Designing a minibinder for a teleost fibulin C-terminal Ig-like domain-containing protein

Target sequence: MSEVSRPQISRTDTVRCVKSCLPHNISCILDPVHSISHTVISLPTFREERVLEEIVFLRAVPPSPALTQETDIIFEILDGNIQGAFDIIKRTEHGMIVGVVRQVKPITGPKSTVLRLAMNYMVSGVVSHRNIVNVHVIVSEFWF

Starting binder, 92 residues: GDDELDDQINYYAQSEARLLVMRLRLMAALERFEEDEDVSDEELEELAELFIKIFKKVLKKIGDNPKYKKVRKAIKKDIKTLEKMLKELRKQ

Predicted starting complex, target first:
């Protein structure tokens, strides 16, 4: 929810690439990364010090039939967290795990970053599959 | 080569959890290759033989150690699945 007028946050369609290994490439097959996706969001500059804005929702679709809705997911911010302005929390929506990326500090535009995120599907404390999500964040100089 | 494969097996055999993940990734990949029109039956046969080789090396490495009981049971079942698949592929 934003206190400024719309649209301060916008998003384009996500491009997603799923890993395809050649049959004999065991190193590729055993690499935990399953997919890499990219999306673009635009954020306004907020003038207030206290900002809490939910900007991206990572909805878990099990990458393998062997994984279930009960499979735990650990969300991480791998890189691009300028000024520590973002965090990620885990929520359950309609029985599905959702990662919620939040802006928790103001950022003054114009500025951009690639917020690199991981959705780590956990089996017995080990990452079974990893989906990499690159959120290209563009912070506008203007307020709305 | 066999040396690279042995290194992978050694890494995963360090814990039951690692071996469970290894088998999950291998068997999930096989299922995907079975559905892929670009993967020939000859390639599937070779892959199944390779996976049986890997799993047998794992079983030899972990032996009867009770620490690995769960994954040993799962791997033995996977080998049976792979052997059944080979039998079907060889029938043509």
């Amino acid at each position: 929810m934003s206190e400024v007028s719309r649209p301060q946050i916008s998003r384009t369609d996500t491009v997603r690439c799923v890993k395809s290994c050649l049959p004999h490439n065991i190193s590729c097959i055993l690499d935990p990364v399953h997919s890499i996706s990219h999306t673009v969001i635009s954020l306004p500059t907020f003038r207030e010090e206290r900002v809490l804005e939910e900007i991206v929702f990572l909805r878990a679709v099990p990458p393998s039939p062997a994984l279930t809705q009960e499979t735990d997911i650990i969300f991480e911010i791998l890189d691009g967290n300028i000024q520590g302005a973002f965090d990620i929390i885990k929520r359950t929506e309609h029985g599905m795990i959702v990662g919620v990326v939040r802006q928790v500090k103001p950022i003054t535009g114009p500025k951009s970053t690639v917020l690199r995120l991981a959705m780590n599907y956990m089996v017995s404390g080990v990452v079974s599959h990893r989906n990499i999500v690159n959120v290209h964040v563009i912070v506008s100089e203007f307020w709305f | 080569g066999d040396d690279e494969l042995d290194d992978q097996i050694n890494y995963y055999a360090q814990s039951e959890a690692r071996l469970l993940v290894m088998r999950l990734r291998l068997m999930a990949a096989l299922e995907r290759f079975e559905e892929d029109e670009d993967v020939s039956d000859e390639e599937l046969e070779e892959l199944a033989e390779l996976f049986i080789k890997i799993f047998k090396k794992v079983l030899k490495k972990i032996g009867d150690n009770p620490k690995y009981k769960k994954v040993r049971k799962a791997i033995k079942k996977d080998i049976k699945t792979l052997e059944k698949m080979l039998k079907e592929l060889r029938k043509q």

The target's site includes a helical patch (I26, I29, L30), a nearby loop (C21 to H24), strand residues V123 and V126 to H129, and a loop around A66. The binder's second helix makes most of the starting contacts: V21 rests on the strand residues, R25 hydrogen bonds to the backbone of target L30, V127 and S128, and F33 covers target C21, L22, P23 and I29.

All structures and binding effects here are computed by a model, not measured. Each candidate is built on and compared with the running best, initially the starting binder. Mutations always refer to the binder.

Q: What does Y68F do?

A: Predicted affinity stays about the same. Neither ring holds a steady target contact from this loop, so the hydroxyl seems to matter little. The starting binder remains the running best.

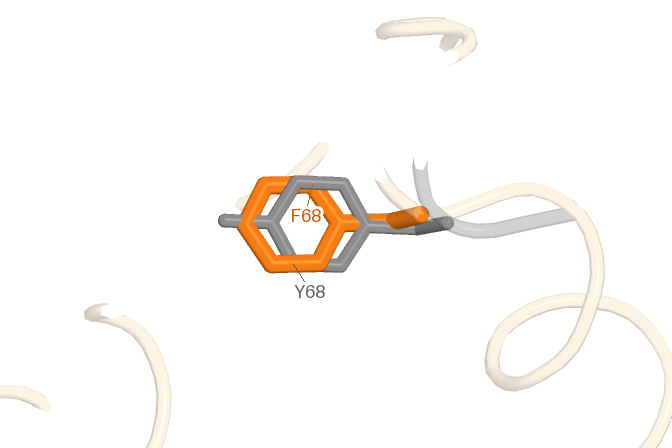
Y68F, with no target residue close enough to draw; close-ups show the old side chain gray, the new one orange and target residues blue. Throughout, dashed lines are the polar contacts of just the one model drawn; the discussion ignores those that don't recur across predictions.

Q: How does V21L+L24R fare?

A: There is no real change in predicted affinity, and neither mutation stays. In the second helix, V21 touches target V123, V126 and S128, whereas leucine keeps only S128, and arginine gives up L24's contact with target A66. Binder R25 loses two backbone hydrogen bonds, perhaps offset by new ones from binder Q8 to target S27.

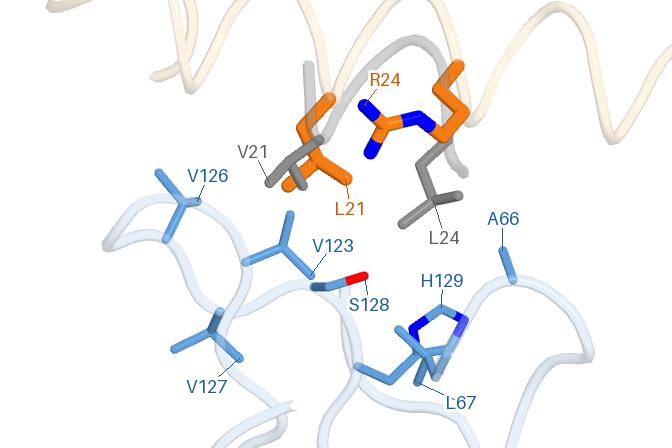
V21L+L24R with target A66, V123, V126 and S128.

Q: What happens with Y12E?

A: Predicted affinity holds level, so Y12 stays. This first-helix tyrosine lies against target L30 and hydrogen bonds to its backbone, while glutamate only grazes it. New contacts elsewhere, with target L30 and I26, may compensate.

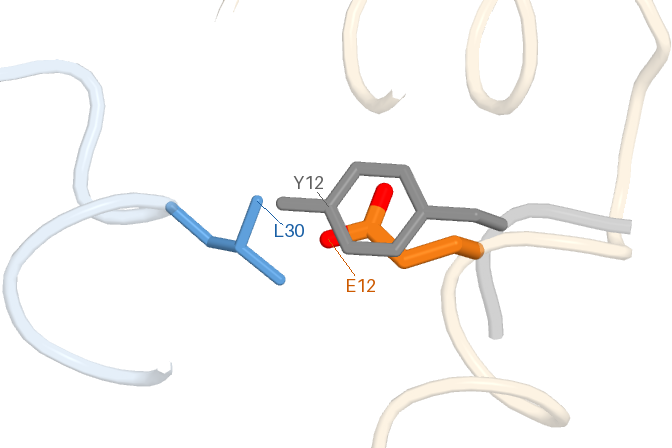
Y12E with target L30.

Q: And Q8F+V21Y?

A: Predicted affinity decreases sharply, and the pair is discarded. Q8 originally skims target S27 and L30, and V21 sits against the strand residues, but the model cannot place the mutated binder with confidence. Two large rings may crowd the interface, though neither can be blamed individually.

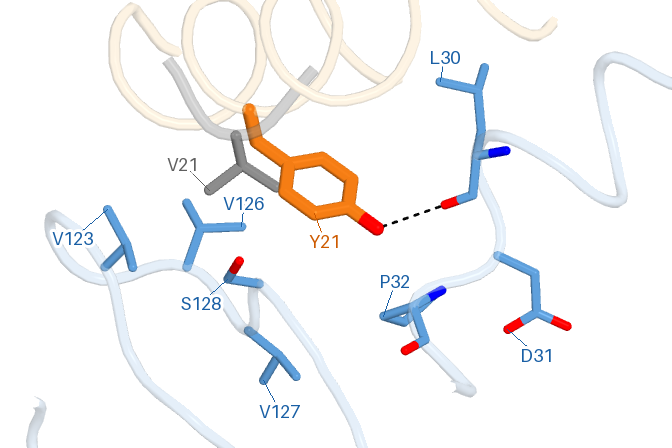
V21Y with target L30, V123, V126 and S128.

Q: What comes of L24Y+E46Y?

A: Predicted affinity decreases, leaving the running best unchanged. Position 24 moves from target A66 to H129. In the third helix, E46's hydrogen bond to target H24 gives way to simple packing, and binder V21 loses target V123. Either mutation could be responsible.

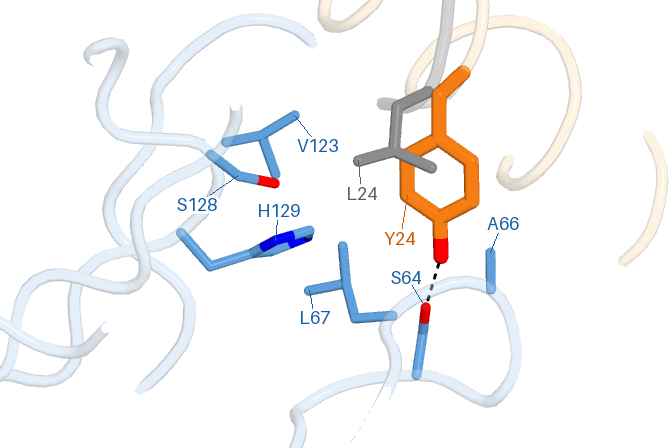
L24Y with target A66, V123 and H129.

Q: What is the effect of L50W?

A: Predicted affinity increases, making this candidate the running best. Leucine in the third helix reaches only target I26, while tryptophan covers both I26 and H24. Its broad ring probably buries more surface, outweighing lost contacts with target A66 and P23.

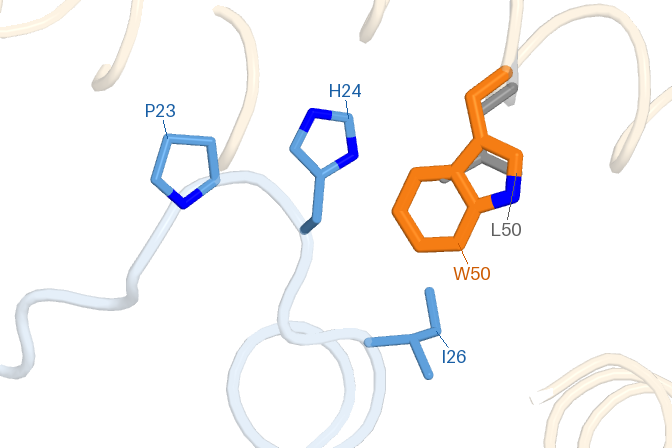
L50W with target P23, H24 and I26.

Q: How does W50I compare?

A: It decreases predicted affinity, so W50 stays. Isoleucine keeps target I26 but not H24, and binder L47 also loses H24. Being hydrophobic is apparently not enough at this position.

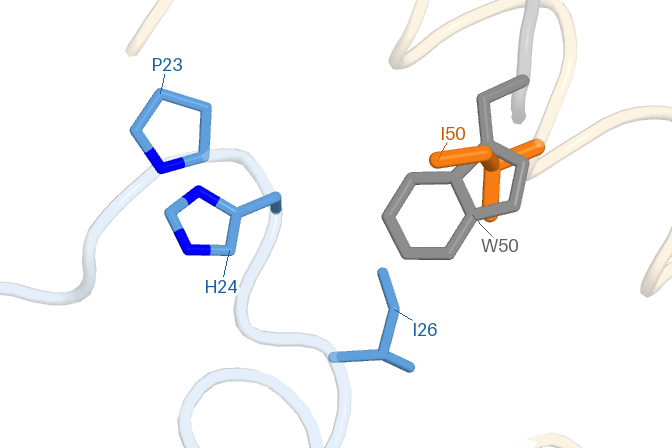
W50I with target P23, H24 and I26.

Q: What about W50M?

A: Predicted affinity decreases, and W50 is retained. Methionine is long and flexible, yet it too contacts I26 without H24. Leucine, isoleucine and methionine all miss that target histidine, suggesting that tryptophan's advantage lies in spanning both residues.

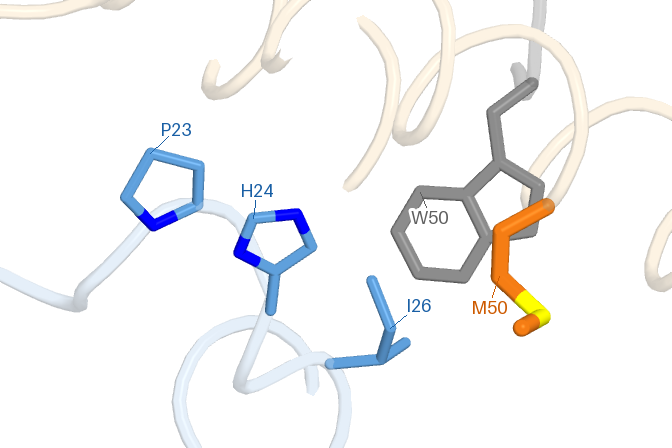
W50M with target P23, H24 and I26.

Q: What does V21D do?

A: The result is a decrease in predicted affinity, and valine stays. In the running best it touches target V126 and S128; aspartate keeps only V126. Placing a charge against a nonpolar side chain probably costs favorable contact with water.

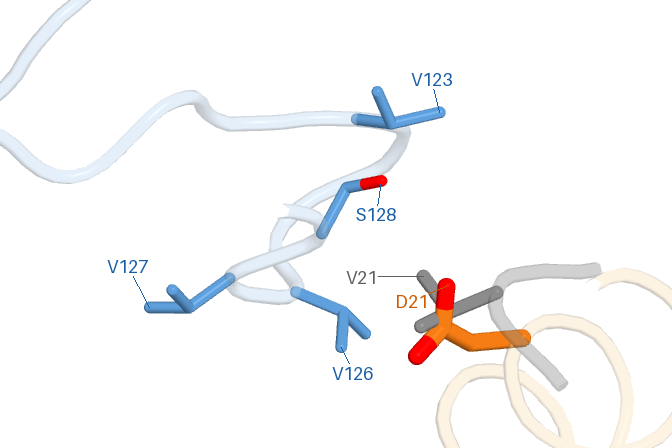
V21D with target V123, V126 and S128.

Q: How does F51Y turn out?

A: Predicted affinity decreases, so the mutation is dropped. Both rings only brush target I29 from the third helix, and the contacts do not explain the loss. The added hydroxyl may be awkward in hydrophobic surroundings.

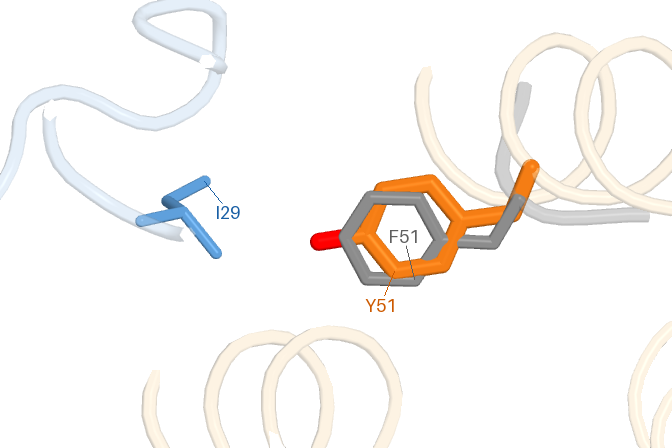
F51Y with target I29.

Q: What follows from E31V?

A: Predicted affinity is essentially unchanged, and E31 stays. This second-helix glutamate only skims target P65, and valine has no lasting contact. Binder R32 gains a hydrogen bond to target H34, without evident benefit.

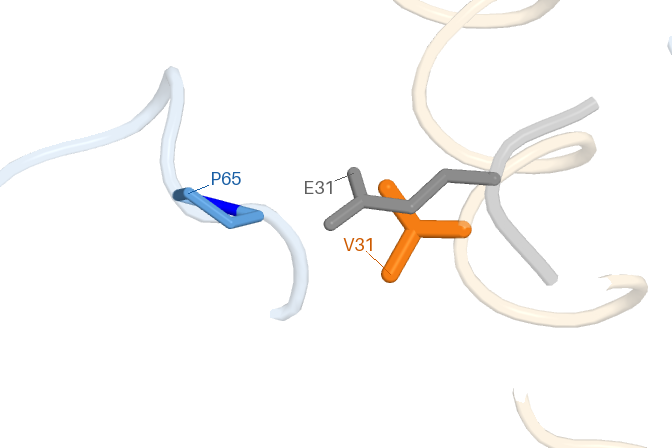
E31V with target P65.

Q: What happens with V21N?

A: A decrease in predicted affinity leaves V21 in place. Asparagine keeps target V126 and S128 and adds hydrogen bonds to S128 and the V123 backbone. These may not repay the cost of burying a polar group; together with aspartate, this suggests a preference for a nonpolar side chain.

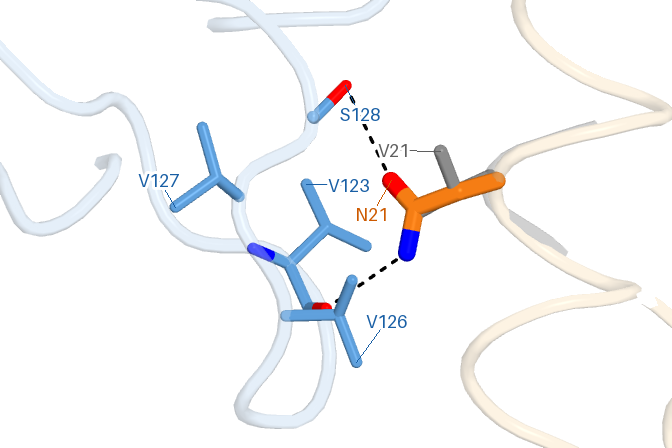
V21N with target V123, V126 and S128.

Q: How does Y12A fare?

A: Predicted affinity barely moves, and the running best stands. Alanine gives up both the packing and the hydrogen bond with target L30. As with glutamate, tyrosine's contacts appear dispensable.

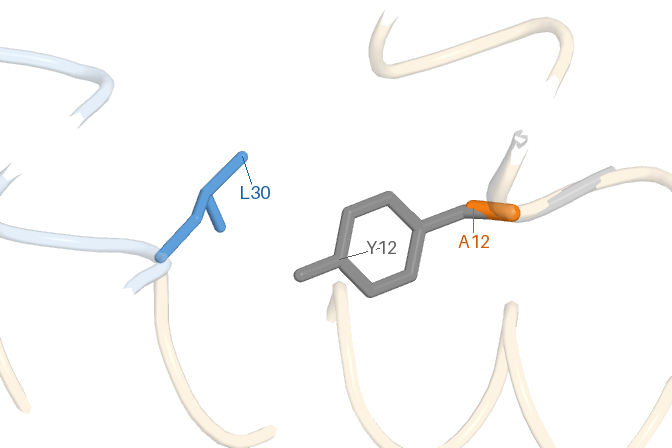
Y12A with target L30.

Q: And Y12V?

A: Predicted affinity decreases steeply, so Y12 is kept. Valine loses target L30, but so does alanine, so that loss alone cannot explain it. Binder M22, F33 and L47 also lose target L30, L22 and H24, respectively. Valine branches next to the backbone and suits helices less well than alanine or glutamate, so it may disturb the binder's shape here.

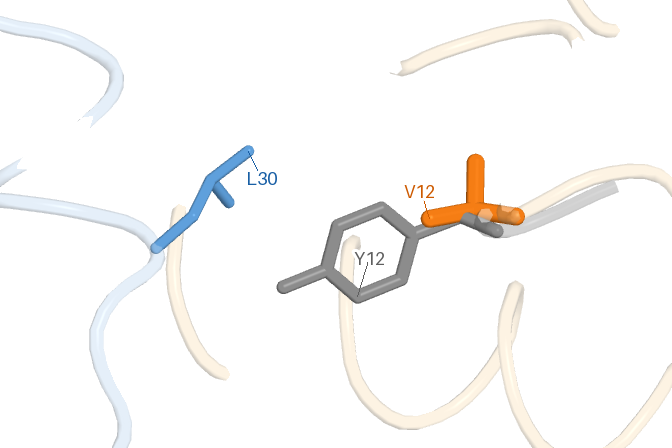
Y12V with target L30.

Q: What does Q8V do?

A: Predicted affinity increases, and V8 joins W50 in the running best. In the first helix, glutamine rests against target L30, whereas valine just grazes it. Binder E4 also loses a hydrogen bond to target S27, and binder L47 loses target H24. The contacts do not account for the gain.

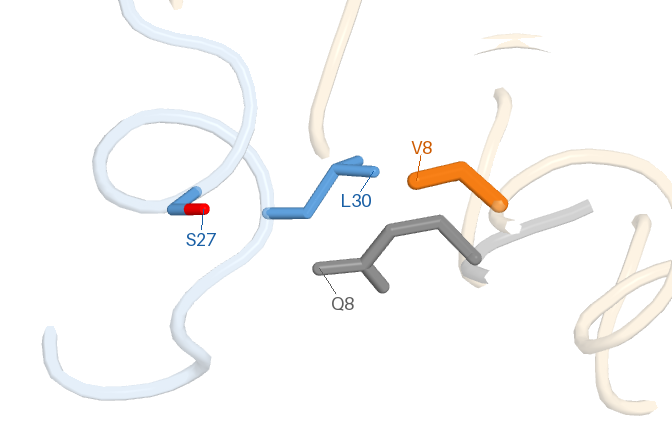
Q8V with target S27 and L30.

Q: What comes of L24I+L47A?

A: The pair increases predicted affinity, and both mutations enter the running best. Isoleucine keeps leucine's contact with target V123 and adds A66. In the third helix, alanine largely withdraws from target P23, while binder V39 regains that proline and binder F51 settles against target I29. The smaller side chain may let its neighbors fit more closely, but neither mutation is tested alone.

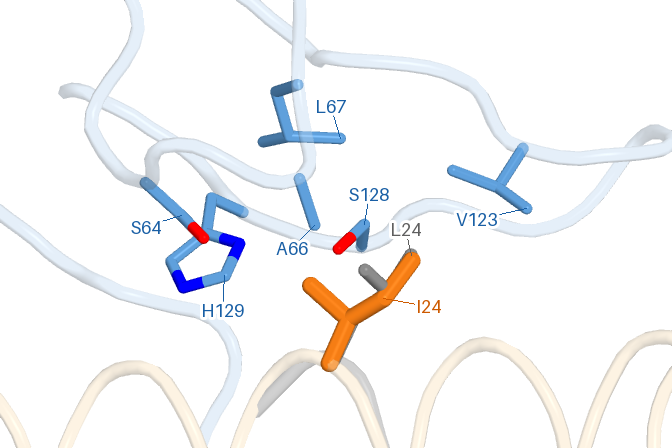
L24I with target A66, L67 and V123.

The best design overall carries Q8V+L24I+L47A+L50W. Its predicted affinity is far higher than the starting binder's, and its interface is modelled with confidence.

Final sequence: GDDELDDVINYYAQSEARLLVMRIRLMAALERFEEDEDVSDEELEEAAEWFIKIFKKVLKKIGDNPKYKKVRKAIKKDIKTLEKMLKELRKQ

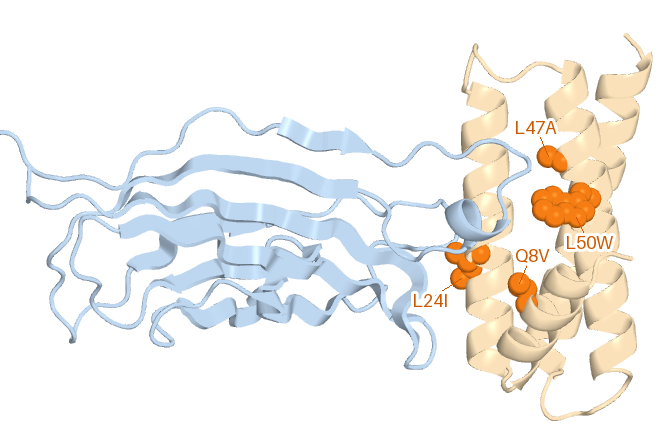
The final complex, with the target pale blue, the binder pale orange and side chains that differ from the start as orange spheres.

Q: What does this target want from a binder?

A: The predictions favor a largely hydrophobic face built around the second helix. Binder position 21 suits a compact nonpolar side chain such as valine, against target V123, V126 and S128. Position 50 does best with tryptophan, spanning target H24 and I26, and position 51 with phenylalanine beside target I29. Valine at 8 is favored for unclear reasons, and isoleucine at 24 with alanine at 47 is favored as a pair.

Binder R25 supplies backbone hydrogen bonds, while L26, A29 and F33 cover target L30, I29 and the L22–P23 loop. These four are never mutated, so their importance is inferred from contacts alone.

The predictions disfavor aspartate or asparagine at 21, smaller aliphatic side chains at 50, tyrosine at 51, and the pairs Q8F+V21Y and L24Y+E46Y. Position 12 tolerates alanine or glutamate but not valine, and the mutations tried at 31 and 68 make little difference.